Our target is a bacterial protein annotated as a large polyvalent protein associated domain-containing protein, and this sequence may be just one domain of it: MKTGLLEVMEQVRIYFKENLPKYTVLKIRKKSYHPDDSHLYMAAAKKDDGTYAVWTCWNQKLKSLNHGHYGLQSKEDCEKVMDGFYYSGDSG

The site spans several strands, a helical stretch and nearby loops, and it is rich in aromatic side chains. We approach it with a nanobody, numbered sequentially along its chain: QVQLVESGGGLVQPRGSLRLSCAASGFVSSIYDISWYRQAPGKEREMVSTIFFRVNFTNYSDSVKGRFTISRDNAKNTVYLHMNSLKPEDTAVYYCNAFARYREPWGQGTQVTVSS

Computed backbone of the complex, before any changes:
């Protein structure tokens, strides 16, 4: 039961402490996809220099963050980036 | 799957301009954003610019801000990098990369050379 979202959130925070110590995680969000139960985890983080980033990883690659959007200027920019992953009404 | 093909690279003089294209094909509806990266000889690949498809937001590295513009033609499934006021330090292979559902494909790269 405890292997779900809370465990992944803890793994992400540990990864940041060990590998990206200049960043402080501010928020973690999750988007789930059907029917294959893929999950995208997103972490908004603030760097010591005052810039922000959004990092992502798929649940299949939980031991490393796969993609980062760096040099963001605010928490609001992080929210915009993360919101872009939640739009599910996409029609090709 | 999603495939990306870059084009438009070439040799240009300082202060010149160039437009790169990143044509996307396949499951293009799965794409969240497209980024341009560049890699100069002996250097690490670095982010240049990102355009997000599902929100009105673009991002630029400090080194290109004000000189480069990223844009998208939805009808052609193509993202452009408009490069102005080019400098010798902009010389690199430019790659496009998509962040898409399940996949993060890269293009093959296109060479930009700014010679003094």

All the structures and binding outcomes here come from computer prediction, not from measurement.

At the start, the binder's CDR1 hydrogen-bonds to target Y33 and H69. CDR2 lies against target L72 and the helical stretch from D77 to G84, while CDR3 reaches target D36, T56, W58, H67 and F85. Each candidate is made from the best design so far, which we call the working design, and is compared with it.

## Candidate 1

We begin with N97->V/F99->L/R101->K, which is predicted to be harmless but brings no gain. Binder F99 rests against target L40, T56, H67 and F85, and leucine keeps only F85. Lysine lies along target Y33 and W58 as arginine does, and V97 gives up a marginal contact. A new hydrogen bond from binder Y37 to the target G68 backbone may compensate. The working design stays.

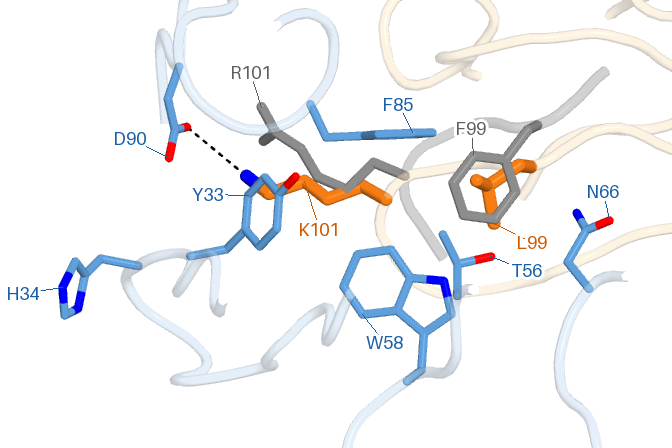
F99->L and R101->K near target Y33, T56, W58 and F85, with old side chains gray, new ones orange and target residues blue. The close-ups each come from a single predicted structure, whose polar contacts are dashed; the text goes by what most predictions agree on, which may be fewer bonds.

## Candidate 2

F57->H/R101->E gives a poorer predicted binder, with no reliable placement on the target. Histidine is more polar than the phenylalanine that covers target L72 and V81, and glutamate reverses a charge near target D36. Either could be responsible.

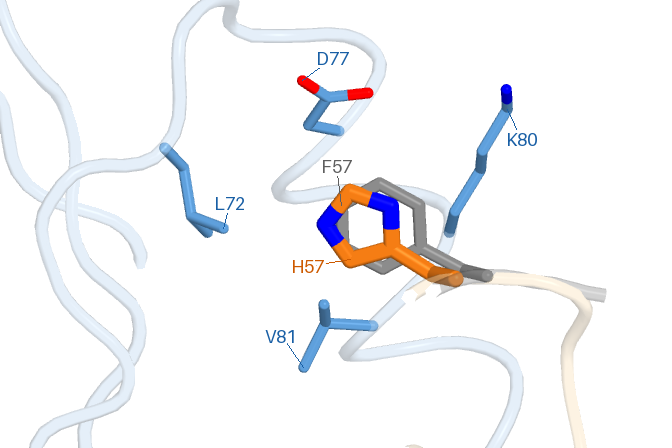
F57->H with target L72, D77, K80 and V81.

## Candidate 3

R54->E/R101->T comes out behind in the prediction, again without a trustworthy pose. The binder's arginines lie against target G84 and Y87, and Y33 and W58, respectively. Removing both and adding an acid plausibly suits this aspartate-bearing surface badly.

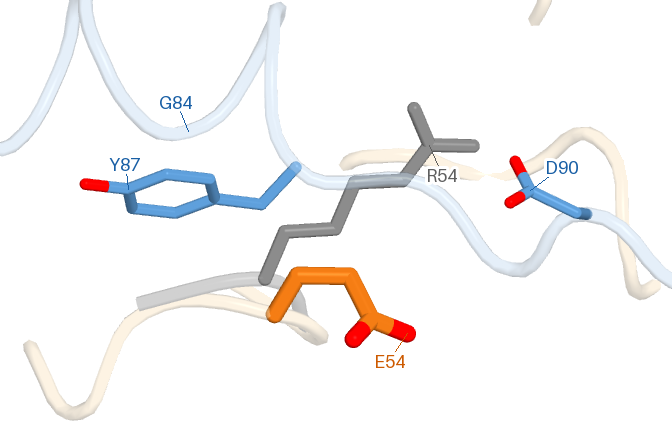
R54->E with target G84, Y87 and D90.

## Candidate 4

With F99->Y/Y102->Q, the modelled interface improves. Binder Y99 keeps a ring against target H67 and F85 and adds a hydrogen bond to T56. Q102 trades the old bond to target D36 for one to S38, and touches W58. Binder R54 and E104 also gain bonds to target S88 and H67. We cannot divide the credit, and both edits enter the working design.

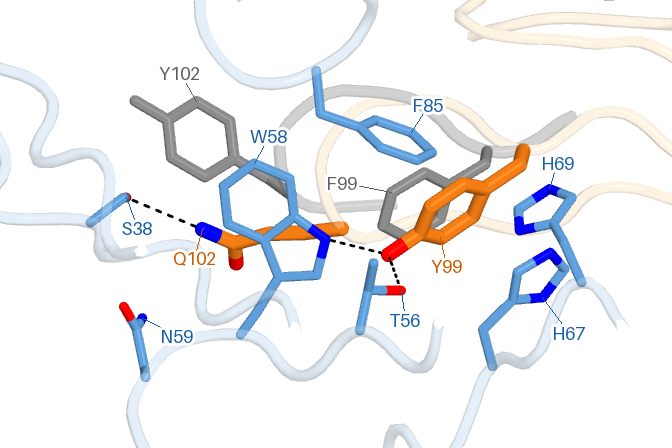
F99->Y and Y102->Q with target S38, T56, W58, H67 and F85.

## Candidate 5

Y32->V/N59->S/R101->K is predicted to be very harmful, and the binder finds no convincing pose. Binder Y32 has been bonding to target Y33 and D90 and touching F85, while binder N59 bonds to the target Y70 backbone. Since lysine at 101 was tolerated earlier, suspicion falls on the two shortened side chains.

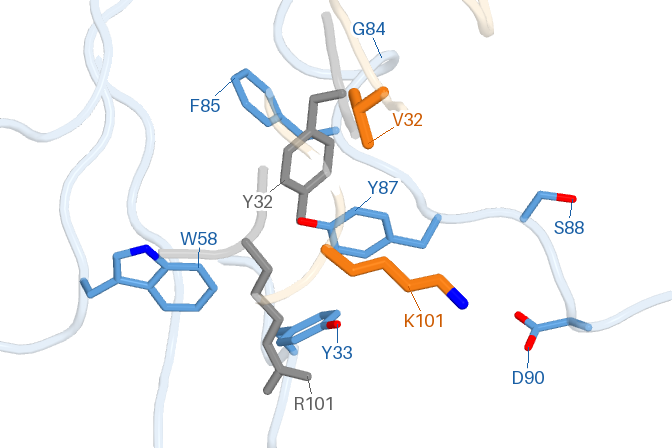
R101->K and Y32->V with target Y33, W58, F85 and D90.

## Candidate 6

R54->N/Y99->S/R101->K comes out about level in the prediction, so we keep the working design. N54 swaps arginine's links to target S88 and D90 for a bond to the G84 backbone, and K101 preserves a salt bridge to target D36. S99 loses the bond to target T56 and only grazes H67 and F85. The contacts don't readily explain why this costs so little.

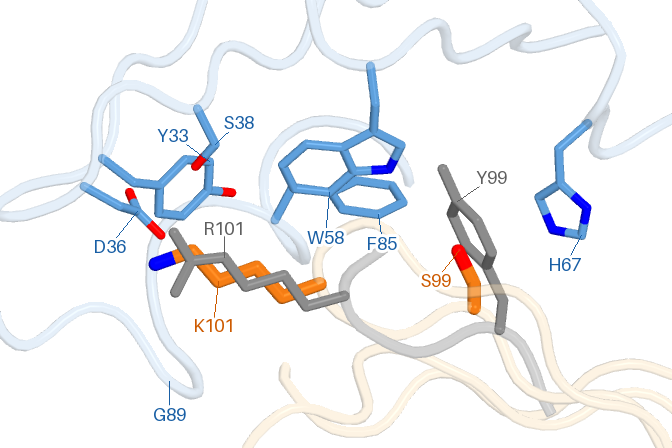
R101->K and Y99->S with target D36, W58, H67 and F85.

## Candidate 7

Under D33->G/N59->V/Y99->S, the modelled interface deteriorates and the pose becomes uncertain. These edits remove the side chains that hydrogen-bond to target H69, the Y70 backbone and T56. Serine at 99 was just tolerated, so the other edits, or the accumulated losses, may be the cause.

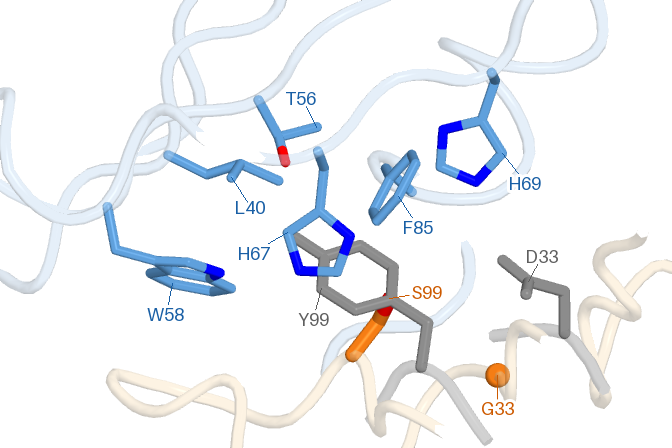
Y99->S and D33->G with target T56, H67, H69 and F85.

## Candidate 8

R54->T/Q102->L is a poorer predicted binder. Threonine bonds to the target G84 backbone but loses S88 and the salt bridge to D90. Leucine still touches target W58 but cannot bond to S38. Those polar losses may add up, though asparagine at 54 also gave up the salt bridge without a net penalty.

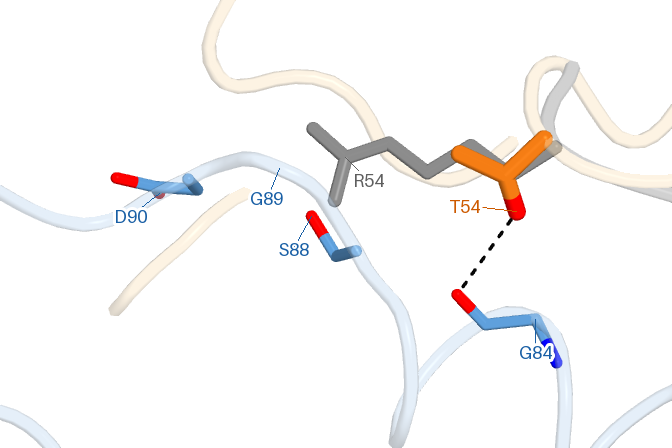
R54->T with target G84, S88 and D90.

## Candidate 9

The single edit Y32->F is predicted to be helpful. Without its hydroxyl, this binder residue loses hydrogen bonds to target Y33 and D90, but the ring now nestles among Y33, W58 and F85. That aromatic cluster seems to prefer a plain nonpolar ring, even though binder R54 lets go of target S88. F32 joins the working design.

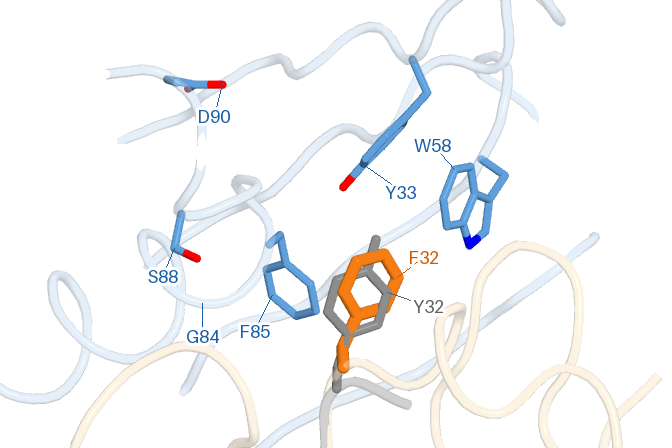
Y32->F with target Y33, W58, F85 and D90.

## Candidate 10

Y99->V comes out far behind in the prediction. Valine still touches target H67 and F85, but tyrosine's bonds to T56 and W58 disappear, and binder E104 loses its bond to target H67. New contacts from binder Y37 don't make up for it. Size alone cannot be the reason, given serine's earlier showing; valine's branched shape or the changed surroundings may matter.

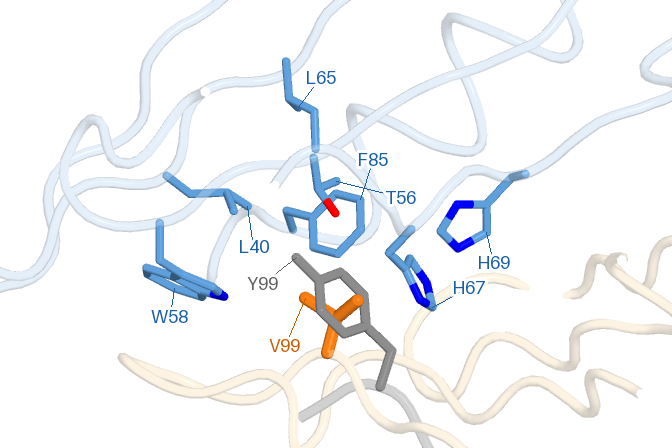
Y99->V with target T56, W58, H67 and F85.

## Candidate 11

With F52->D, the modelled interface deteriorates sharply, leaving no dependable pose. Binder F52 covers target H69 and V81. Aspartate removes that broad surface and puts a charge against a hydrophobic patch, where shedding water is probably costly.

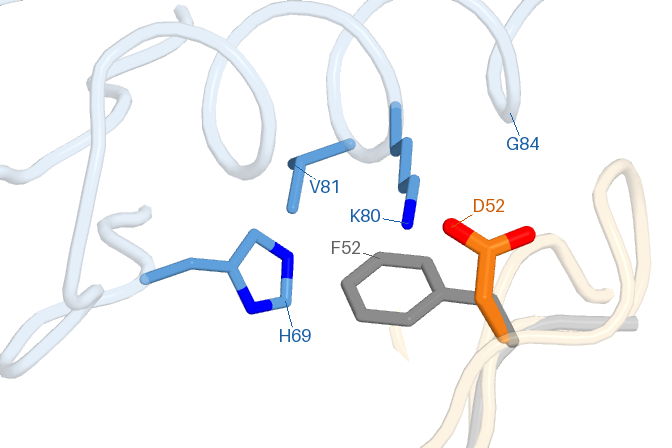
F52->D, laid onto the earlier design's pose, with target H69, K80, V81 and G84.

## Candidate 12

F52->V/N59->R is predicted to be harmful. Binder R59 keeps the bond to the target Y70 backbone and adds contact with L72. V52, however, loses target H69 and merely brushes K80, V81 and G84. Position 52 is the likelier culprit, suggesting that it needs reach as well as nonpolar character.

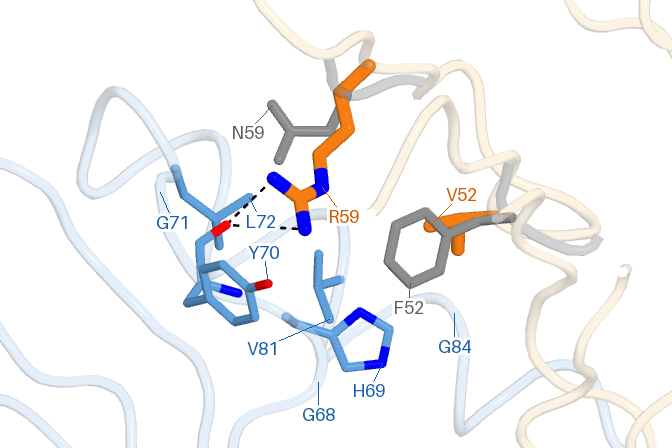
N59->R and F52->V with target H69, Y70, L72 and V81.

## Candidate 13

F52->L/R54->M/R101->I yields a much poorer predicted binder. Leucine holds target V81 but not H69, and methionine keeps arginine's contacts with G84 and Y87. Isoleucine stays against target Y33 and W58 but forfeits the D36 salt bridge, and binder E104 leaves target H67. The missing ring and charge may both count, despite new hydrogen bonds elsewhere.

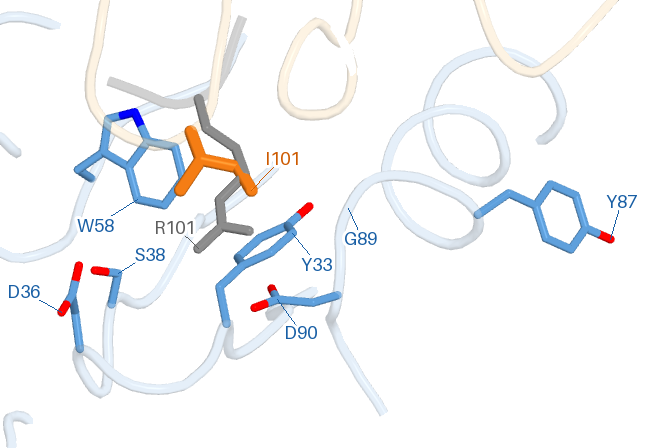
R101->I with target Y33, D36 and W58.

## Candidate 14

D33->T/A100->M is predicted to be harmless, with no advantage, and we don't carry it forward. Threonine loses aspartate's bond to target H69, while methionine only skims target W58, as alanine does. Apparently that hydrogen bond is dispensable here.

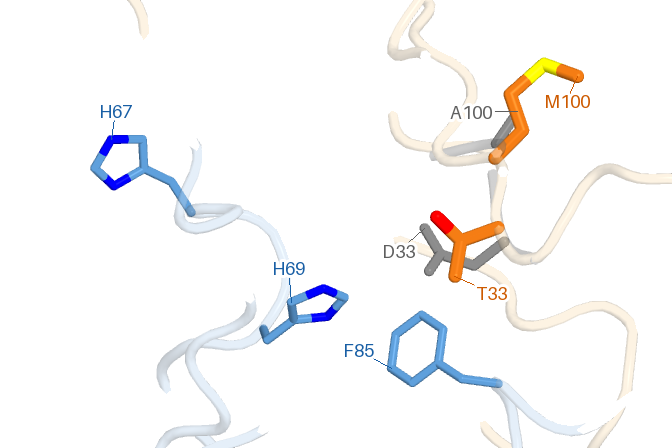
D33->T and A100->M with target H67, H69 and F85.

## Candidate 15

R101->K/Q102->L/E104->S comes out far ahead in the prediction. Binder K101 keeps target D36 and W58, leaves Y33 and gains a bond to S38. L102 settles against target W58, which glutamine by now only grazes. S104 gives up glutamate's bond to target H67.

Lysine and leucine have each appeared before without a gain, so the benefit may lie in their combination, in the new background, or in removing an acid near an acidic surface. All three edits enter the working design.

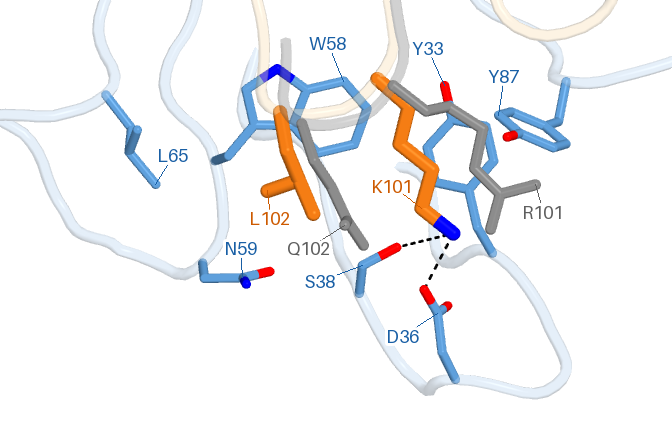
R101->K and Q102->L with target Y33, D36, S38 and W58.

## Candidate 16

N59->F/Y99->L is predicted to be strongly harmful, and no credible pose emerges. Binder N59 now simply touches target L72, where a ring may be too bulky. Leucine cannot make Y99's bonds to target T56 and W58, although it was tolerated in an earlier background. Neither edit is isolated.

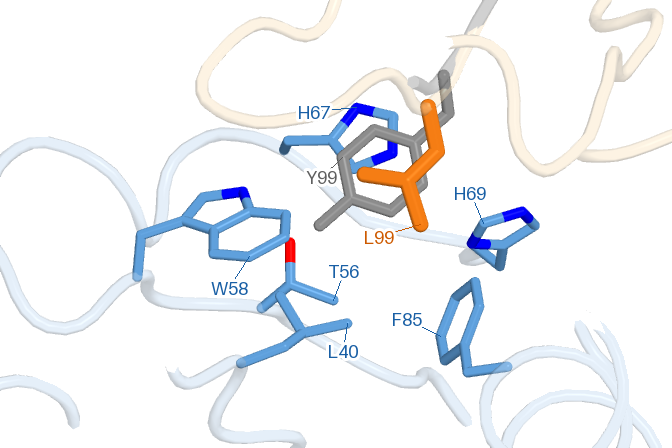
Y99->L with target T56, W58, H67, H69 and F85.

## Candidate 17

For R54->M/N59->Y/Y99->F, the modelled interface deteriorates severely and the binder's placement is unresolved. We remove a charge beside target G84 and Y87, again put a ring beside L72, and drop the hydroxyl that bonds to T56 and W58. The starting design docks with F99, so the hydroxyl is unlikely to be the whole story.

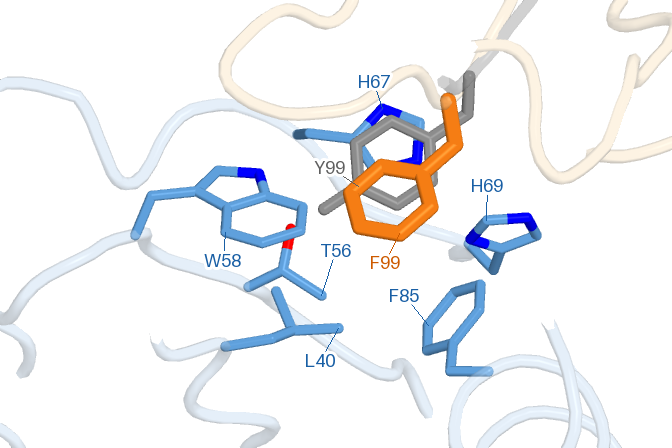
Y99->F with target T56, W58, H67, H69 and F85.

## Candidate 18

D33->S/F57->V is a far poorer predicted binder. Serine loses the bond to target H69. Valine keeps target K80 and V81 but no longer reaches L72 or D77, and binder V55 shifts off target D83 and G84. Because threonine at 33 was tolerated, the loss of the ring at 57 is the more plausible cause.

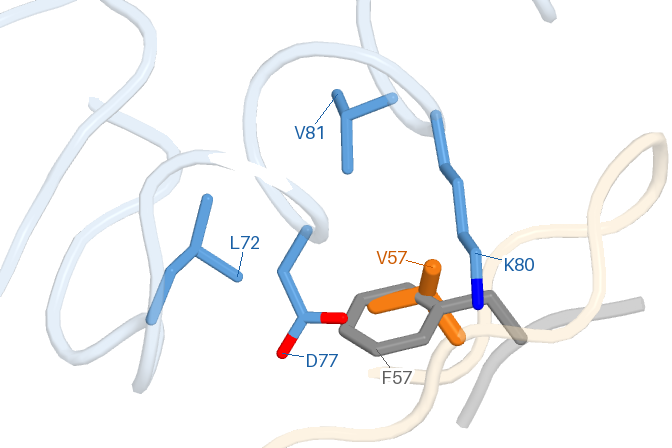
F57->V with target L72, D77, K80 and V81.

## What this target wants

The best design overall is candidate 15, which differs from the start by Y32->F/F99->Y/R101->K/Y102->L/E104->S. It is a far better predicted binder than the starting design, with a confidently modelled interface.

Its sequence is: QVQLVESGGGLVQPRGSLRLSCAASGFVSSIFDISWYRQAPGKEREMVSTIFFRVNFTNYSDSVKGRFTISRDNAKNTVYLHMNSLKPEDTAVYYCNAYAKLRSPWGQGTQVTVSS

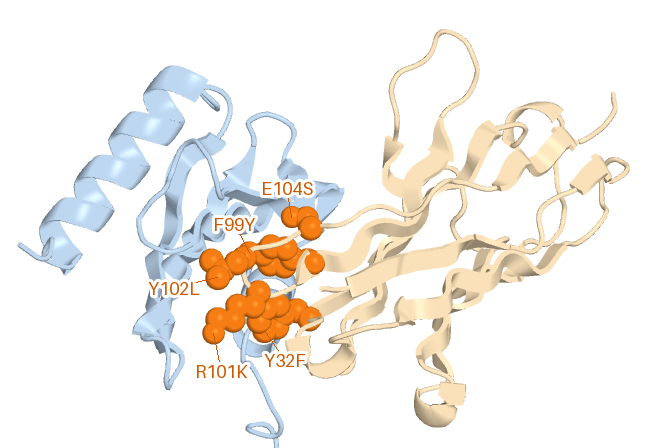
The final complex, with the target pale blue, the binder pale orange and side chains that differ from the start as orange spheres.

The predictions favor a binder that meets this surface with aromatic rings. Binder F32 sits among target Y33, W58, F85 and Y87, and does better without a hydroxyl. F52 spans target H69 and V81, and F57 bridges target L72 and the helix. At binder 99 they favor tyrosine, with its ring against target H67, H69 and F85 and its hydroxyl bonding to T56 and W58, although tolerance for alternatives depends on the other edits.

Around those rings, they favor a positive side chain at binder 101 to pair with target D36, best seen as lysine together with leucine at 102 against target W58 and serine at 104. Binder R54 and V55 cover the target's surface around G84. Binder D33 bonds to target H69, but appears replaceable by threonine.

The clearest things to avoid in the predictions are aspartate at binder 52 and valine at 99, each very harmful alone. On weaker evidence, from combined edits, they also argue against smaller side chains in place of the rings at 32, 52 and 57, aromatic rings at 59, an acid or methionine at 54, and losing the positive charge at 101.